# Designing a nanobody against 7,8-dihydroneopterin aldolase

The surface this nanobody covers is a patch of strands and loops on 7,8-dihydroneopterin aldolase from Chloroflexota. It presents a phenylalanine and a proline among charged side chains.

Target sequence: MYYNIVKKNKVDTIIIEEIELFCIVGVNQWERETPQRILVDLLLETDLSSSIKTDKIANTVNYRDIVKKVSRLVKNSNYKLIESLAGKLADECLGEPLVTGVTVTLKKPGAVRFSKSVGVKIHREK

Starting nanobody sequence: QVQLQESGGGLVQAGGSLRLSCAASGNTLSRYSIGWYRQAPGKEREFVAAIGILGVTVYADSVKGRFTISRDNAKNTVYLQMNSLKPEDTAVYYCASTNGDYWGQGTQVTVSS

Computed backbone of the complex, before any changes:
């Protein structure tokens, strides 16, 4: 018995790299009182076929608005765990009507000696 | 492995201005996010301002609108412009990498009424 295997359609993405932000994040007492530098990458899954054909802003994701919303969320946050913040960032991105999935990478550069960065990478879909 | 050195501290009357400088050894400051921290007598060290590698800035609420952090990578220096100084700004000011690994020795700022 054989099934036709349906290939998953390739998903177009919008790439936003290295959003530099400062926020309260971490469990140590000094981290609770001192803004920590983080870098956020967003890969936003969306169908770009309509905007490609029409060249109309209404048919695509407004990445400037997403960066503003993400920045506000981060600046107002005080999560202890970076994965908790990353989860909220994913929820914010999925609130956009045309976004069907998101990959959030959140890094704390230089947080561990002899390491360039530590971080989390999460993926969420509607 | 980076050495940080503060300068520009001193005595100033309330309402006055000072500019602090944080210089790094070698040509390495562009690789660091730099913050200013201060410690008044009998108090814990507190955050003042920071500037990221990509130029994003953040300020403590107590200094917003009065202090400005900037960086000049060509001069390998981070600055803290302090305007409208108040007696409660009196402290030893330290520059440091924001990950906490590297600290300057501190510079005294004294604001008289």

All structures and binding effects described here are predictions, and none has been measured. Residues are numbered sequentially along each chain, without an antibody numbering scheme.

In the starting model, the binder's second complementarity-determining region (CDR2) supplies much of the interface. The backbone of I53, L54, G55 and V56 hydrogen-bonds to target E20, while binder A50, V56 and V58 lie against target F22. Framework residues Y37 and F47 meet target T34, and N99 in CDR3 hydrogen-bonds to the backbone of target G110. Each variant is made from, and compared with, the reference, meaning the best design so far.

(1) Basically, S33D pushes predicted binding downward. Binder S33, in CDR1, only grazes target F22 and R37. Aspartate forms a salt bridge with R37, and binder T98 gains a backbone hydrogen bond to target Q36, but binder I53 and G55 lose theirs to target E20. The new charge pair may come at the expense of CDR2's fit. The starting design remains the reference.

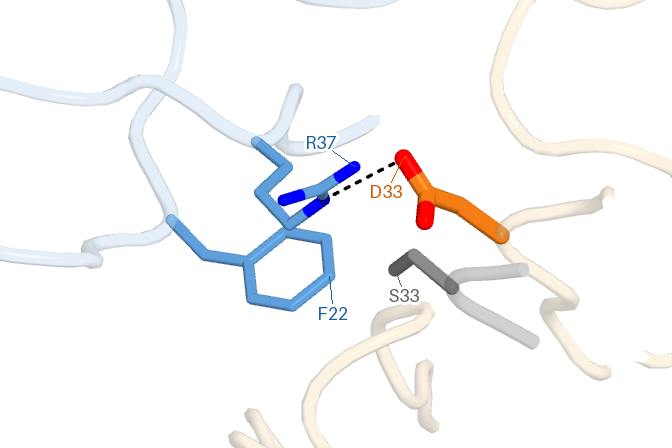
S33D is shown with the old side chain in gray, the new one in orange, and target F22 and R37 in blue. Throughout, dashed lines are the polar contacts of just the one model drawn; some don't hold up in repeat predictions, and the text doesn't count them.

(2) In this model, V58G appears to leave the binder far worse at binding the target. Valine rests against target F22 and P35, whereas the glycine variant has no reliably predicted placement. Removing the side chain probably sacrifices nonpolar packing and may also loosen the backbone.

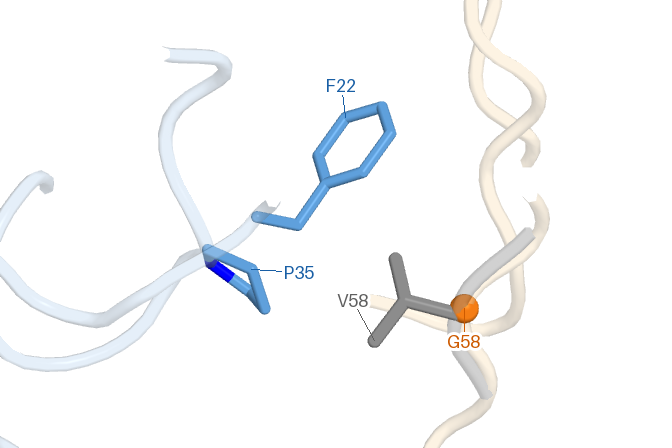
V58G is laid onto the reference pose beside target F22 and P35.

(3) Consider G52V, which is predicted to worsen binding greatly. Binder G52, in CDR2, sits just within reach of target E20, F22 and R37. With valine there, no convincing complex emerges. Glycine may be needed because space is tight, or because it permits backbone angles that other residues resist.

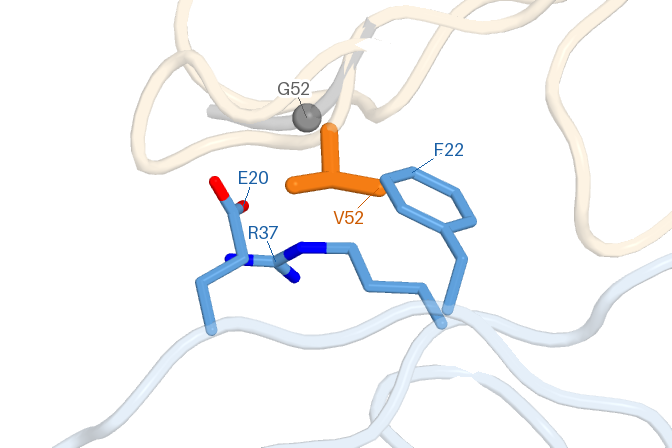
G52V is superimposed on the reference pose near target E20, F22 and R37.

(4) I53V basically moves predicted binding nowhere. Like isoleucine, valine lies against target R37 and keeps the backbone hydrogen bond to target E20. Both side chains are branched and nonpolar, and the extra carbon seems dispensable. With no clear gain, the reference keeps I53.

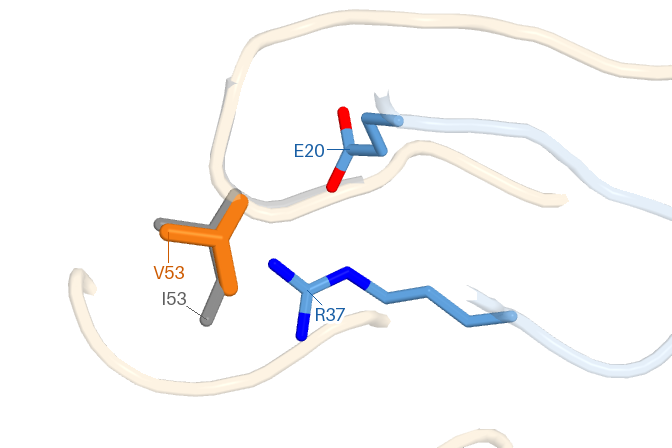
I53V is shown with target E20 and R37.

(5) As modelled, A50R leaves the binder much worse at binding. The small alanine side chain touches target F22, but the arginine variant cannot be placed with confidence. A long, charged group probably cannot fit where a methyl group meets the aromatic ring.

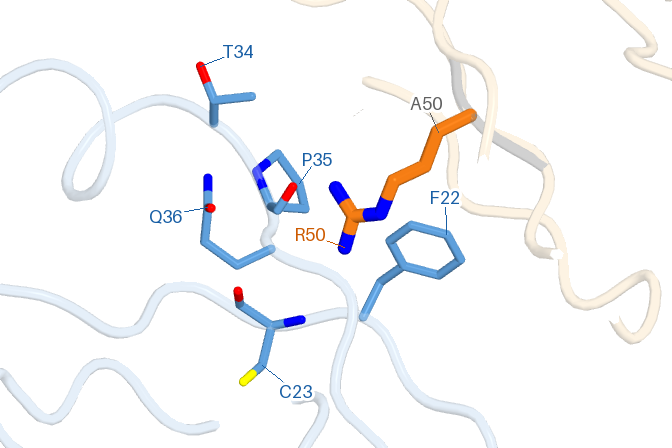
A50R is laid onto the reference pose among target F22, C23, T34, P35 and Q36.

(6) Take G52A, which sharply worsens computed binding. Glycine's glancing contacts with target E20, F22 and R37 again give way to an uncertain pose. Since alanine adds only a methyl group, the earlier difficulty is unlikely to be specific to valine's branching.

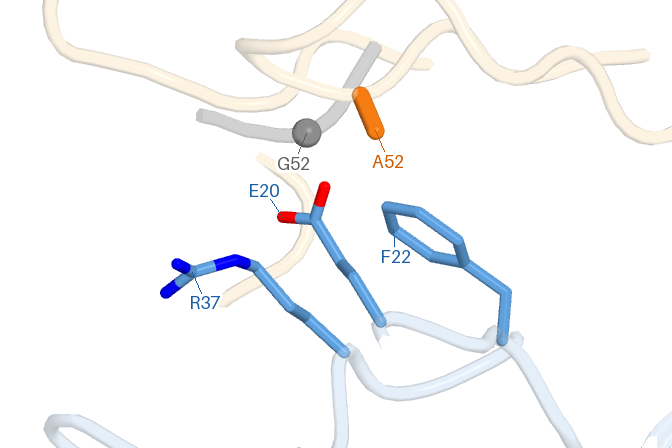
G52A appears beside target E20, F22 and R37.

(7) Basically, D101R pushes predicted binding upward. The aspartate in CDR3 has no consistent partner on the target. Arginine reaches a target loop, hydrogen-bonding to the backbone of G110 and lying against R113. Its length and hydrogen-bond donors probably explain the gain, since two arginines offer no charge attraction. D101R is carried forward in the new reference.

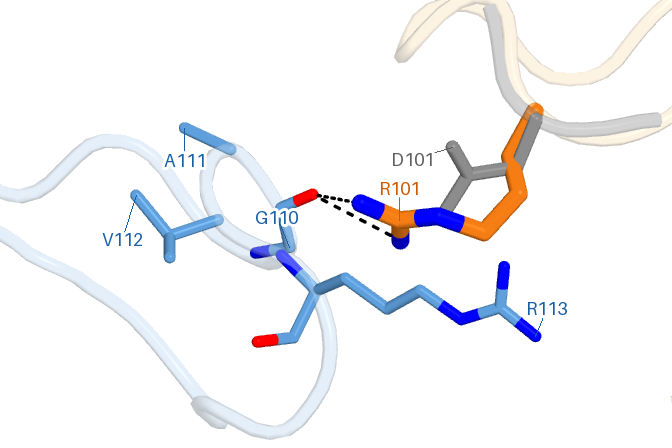
D101R is shown with target G110, A111, V112 and R113.

(8) In this model, A50T appears to make binding far worse. Alanine contacts target F22, while the threonine variant finds no dependable pose. Threonine is neutral and much smaller than arginine, so the two results together suggest little tolerance for added bulk or polarity at position 50.

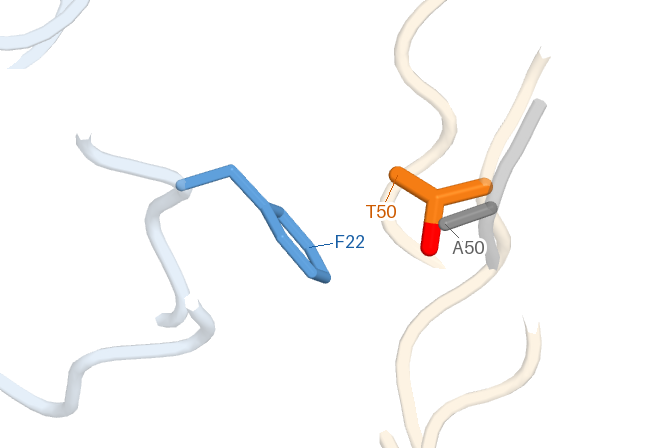
A50T is drawn next to target F22.

(9) Consider S33D again, now alongside R101, where it greatly worsens predicted binding. Serine's faint contacts are replaced by a salt bridge to target R37, but the aspartate also sits near the negative charge of target E20. Elsewhere, binder Y37 meets target W30, and binder T98 gains backbone hydrogen bonds to target W30 and Q36. In both backgrounds, aspartate seems to shift the interface unfavorably despite adding contacts.

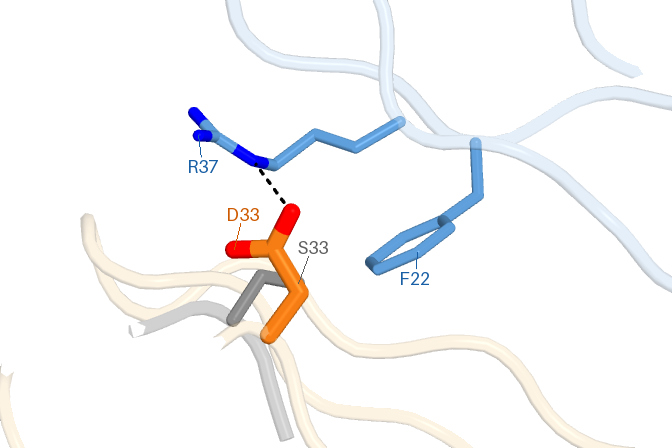
S33D is shown beside target F22 and R37.

(10) V56I pushes modelled binding downward. Isoleucine still lies against target E20 and F22, but valine's backbone hydrogen bond to E20 is gone. A plausible reading is that the larger side chain makes it harder for CDR2 to settle against the target strand.

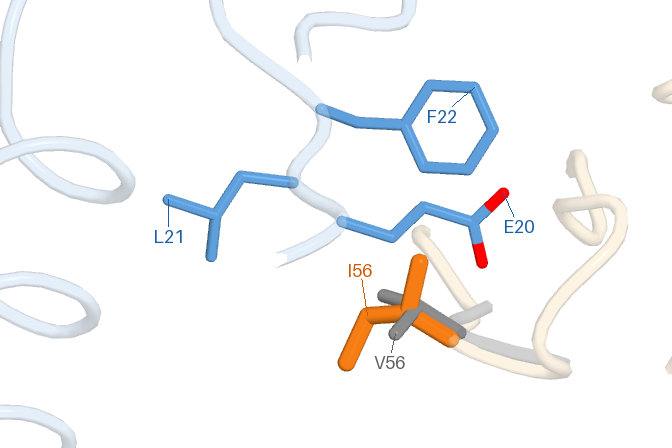
V56I appears with target E20, L21 and F22.

(11) In the model, L29I leaves the binder about as good at binding as before. Neither leucine nor isoleucine makes a lasting target contact at this CDR1 position, so exchanging these isomers presumably changes little at the interface. The reference keeps L29.

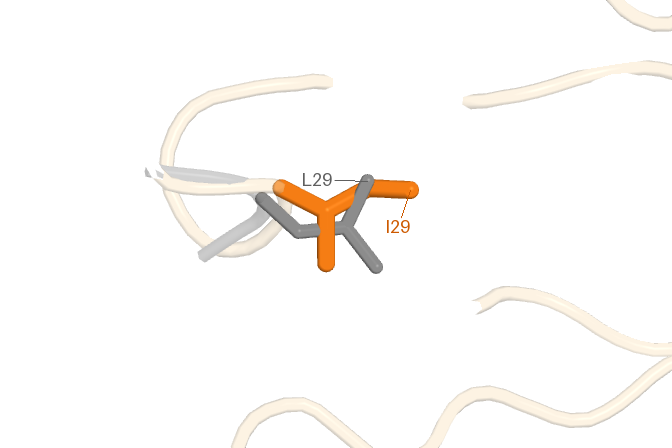
L29I is shown with no target residue close enough to draw.

(12) Consider L54Q, which is predicted to improve binding. Glutamine preserves leucine's packing against target E20 and the backbone hydrogen bond to it, and adds a hydrogen bond to the backbone of target E18. Its amide tip probably suits this polar spot better than a hydrocarbon does. L54Q joins D101R in the reference.

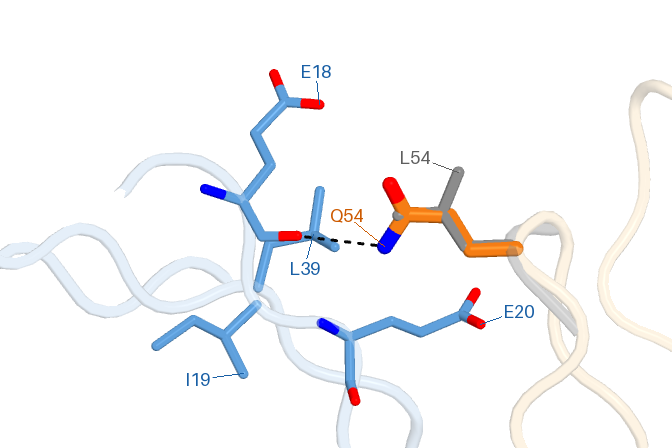
L54Q is drawn among target E18, I19, E20 and L39.

(13) Basically, V58T leaves predicted binding where it is. Threonine has nearly the shape of valine and keeps the contacts with target F22 and P35. Set beside V58G, this suggests that filling the space matters more than being strictly nonpolar. The reference retains V58.

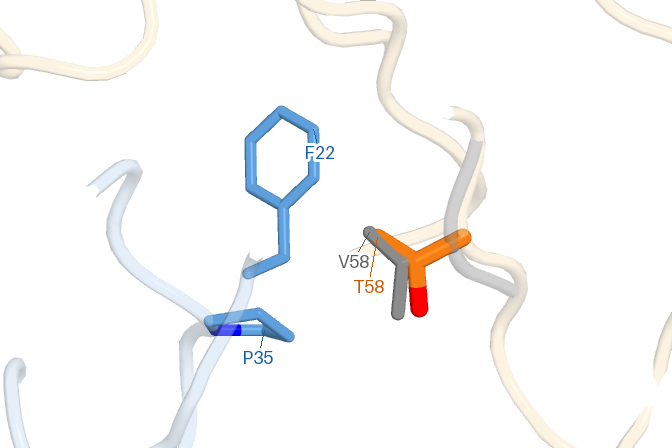
V58T is shown beside target F22 and P35.

(14) In this model, I53Y appears to leave the binder far worse at binding. Isoleucine rests on target R37 while its backbone bonds to target E20, but with tyrosine the binder's placement becomes uncertain. Since valine is tolerated, the large aromatic ring is the likely difficulty.

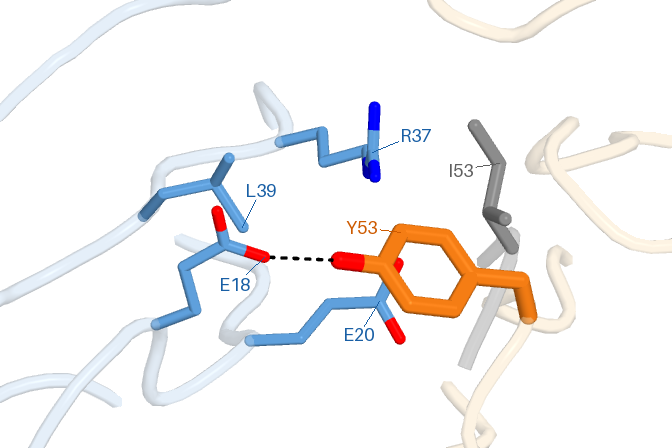
I53Y appears among target E18, E20, R37 and L39.

(15) Take T98F, which greatly weakens computed binding. Binder T98, in CDR3, only brushes target F22 and R37. Phenylalanine presses against target F22, P35 and Q36, but binder R101 loses its hydrogen bond to the backbone of target G110. Accommodating the ring may displace CDR3, costing more than the new packing returns.

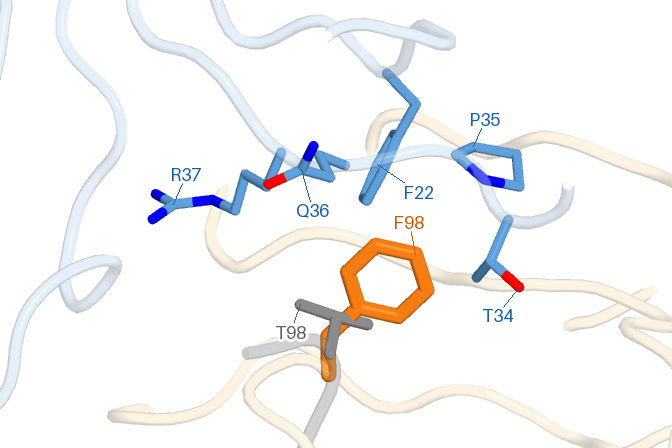
T98F is shown with target F22, T34, P35, Q36 and R37.

(16) I53T moves predicted binding downward. Threonine keeps isoleucine's contact with target R37 and its backbone bond to target E20, and it adds a hydrogen bond to R37. However, binder G55 loses its backbone bond to E20. Because similarly shaped valine is tolerated, the polar hydroxyl may be what unsettles the loop.

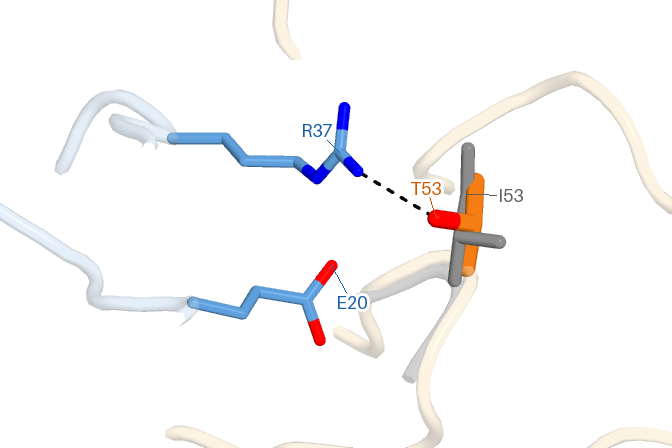
I53T is drawn beside target E20 and R37.

(17) As modelled, V56Y leaves the binder much worse at binding. Tyrosine retains valine's backbone bond to target E20 and its packing against E20 and F22, and also reaches target L21. These contacts do not explain the loss. Together with V56I, the result hints that extra bulk is unwelcome here even when the hydrogen bond survives.

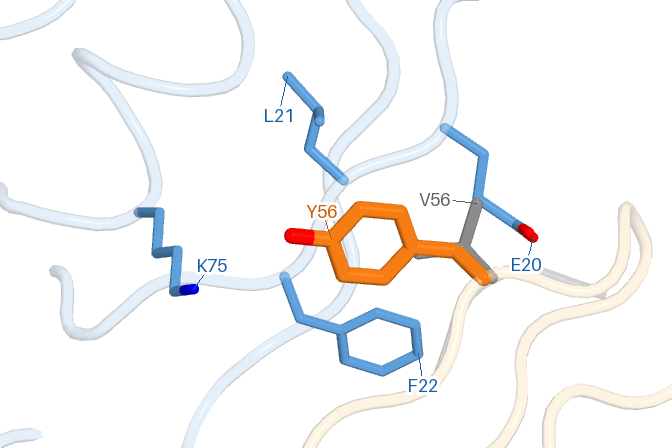
V56Y appears with target E20, L21, F22 and K75.

(18) Consider G52H, which is expected to worsen binding severely. Where glycine skims target E20, F22 and R37, histidine yields no trustworthy arrangement of the complex. Small, branched and aromatic replacements all behave alike, which supports a need for glycine's size or backbone freedom.

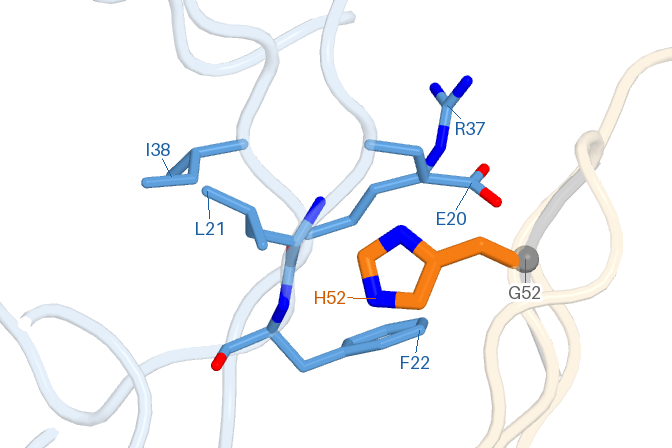
G52H is laid onto the reference pose near target E20, L21, F22, R37 and I38.

(19) Basically, V58I pushes predicted binding neither up nor down. Isoleucine maintains valine's contacts with target F22 and P35, and binder T98 now also rests against F22. Position 58 seems to have room for another carbon but gains nothing clear from it, so V58 stays.

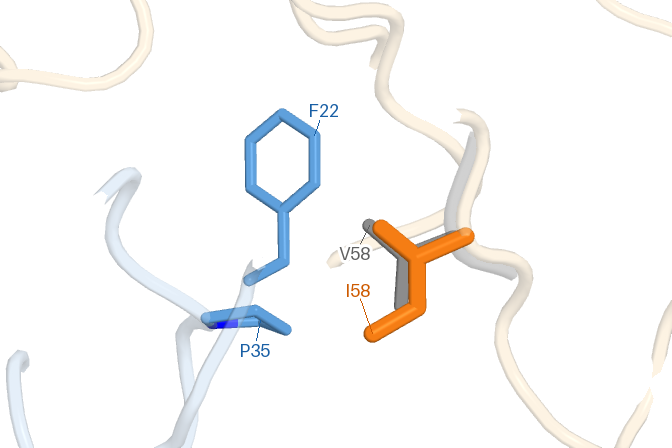
V58I is shown with target F22 and P35.

The best design overall carries L54Q/D101R. It is predicted to bind far better than the starting nanobody, although confidence in its modelled interface is only moderate.

Final sequence: QVQLQESGGGLVQAGGSLRLSCAASGNTLSRYSIGWYRQAPGKEREFVAAIGIQGVTVYADSVKGRFTISRDNAKNTVYLQMNSLKPEDTAVYYCASTNGRYWGQGTQVTVSS

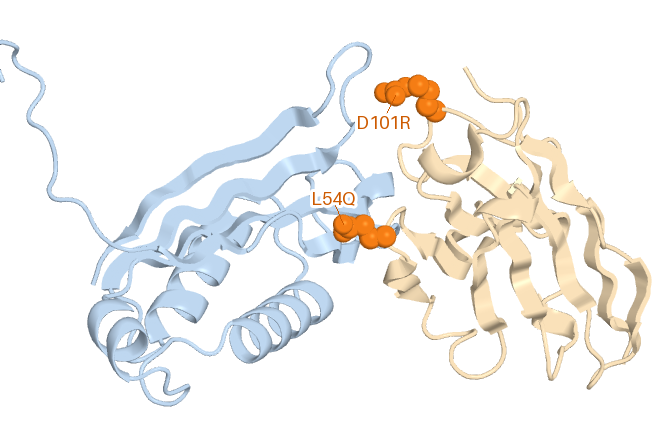
The whole final complex shows the target in pale blue and the binder in pale orange, with the L54Q/D101R side chains as orange spheres.

For this target, the predictions favor a CDR2 that fits closely around target E20 and F22, with the backbone of binder positions 53 to 56 hydrogen-bonded to E20. They prefer alanine at 50, glycine at 52 and valine at 56 to every replacement tried. Position 53 suits a branched nonpolar residue, isoleucine or valine, against target R37. Position 58 appears to need a side chain covering target F22 and P35, and valine, threonine and isoleucine serve about equally.

Around that core, the predictions favor long polar side chains that reach the target's backbone: glutamine at 54 for target E18, and arginine at 101 for target G110. They disfavor added bulk at 50, 52 or 56, tyrosine or threonine at 53, glycine at 58, aspartate at 33 and phenylalanine at 98. A new contact looks most promising when it leaves the existing fit of the binder's loops undisturbed.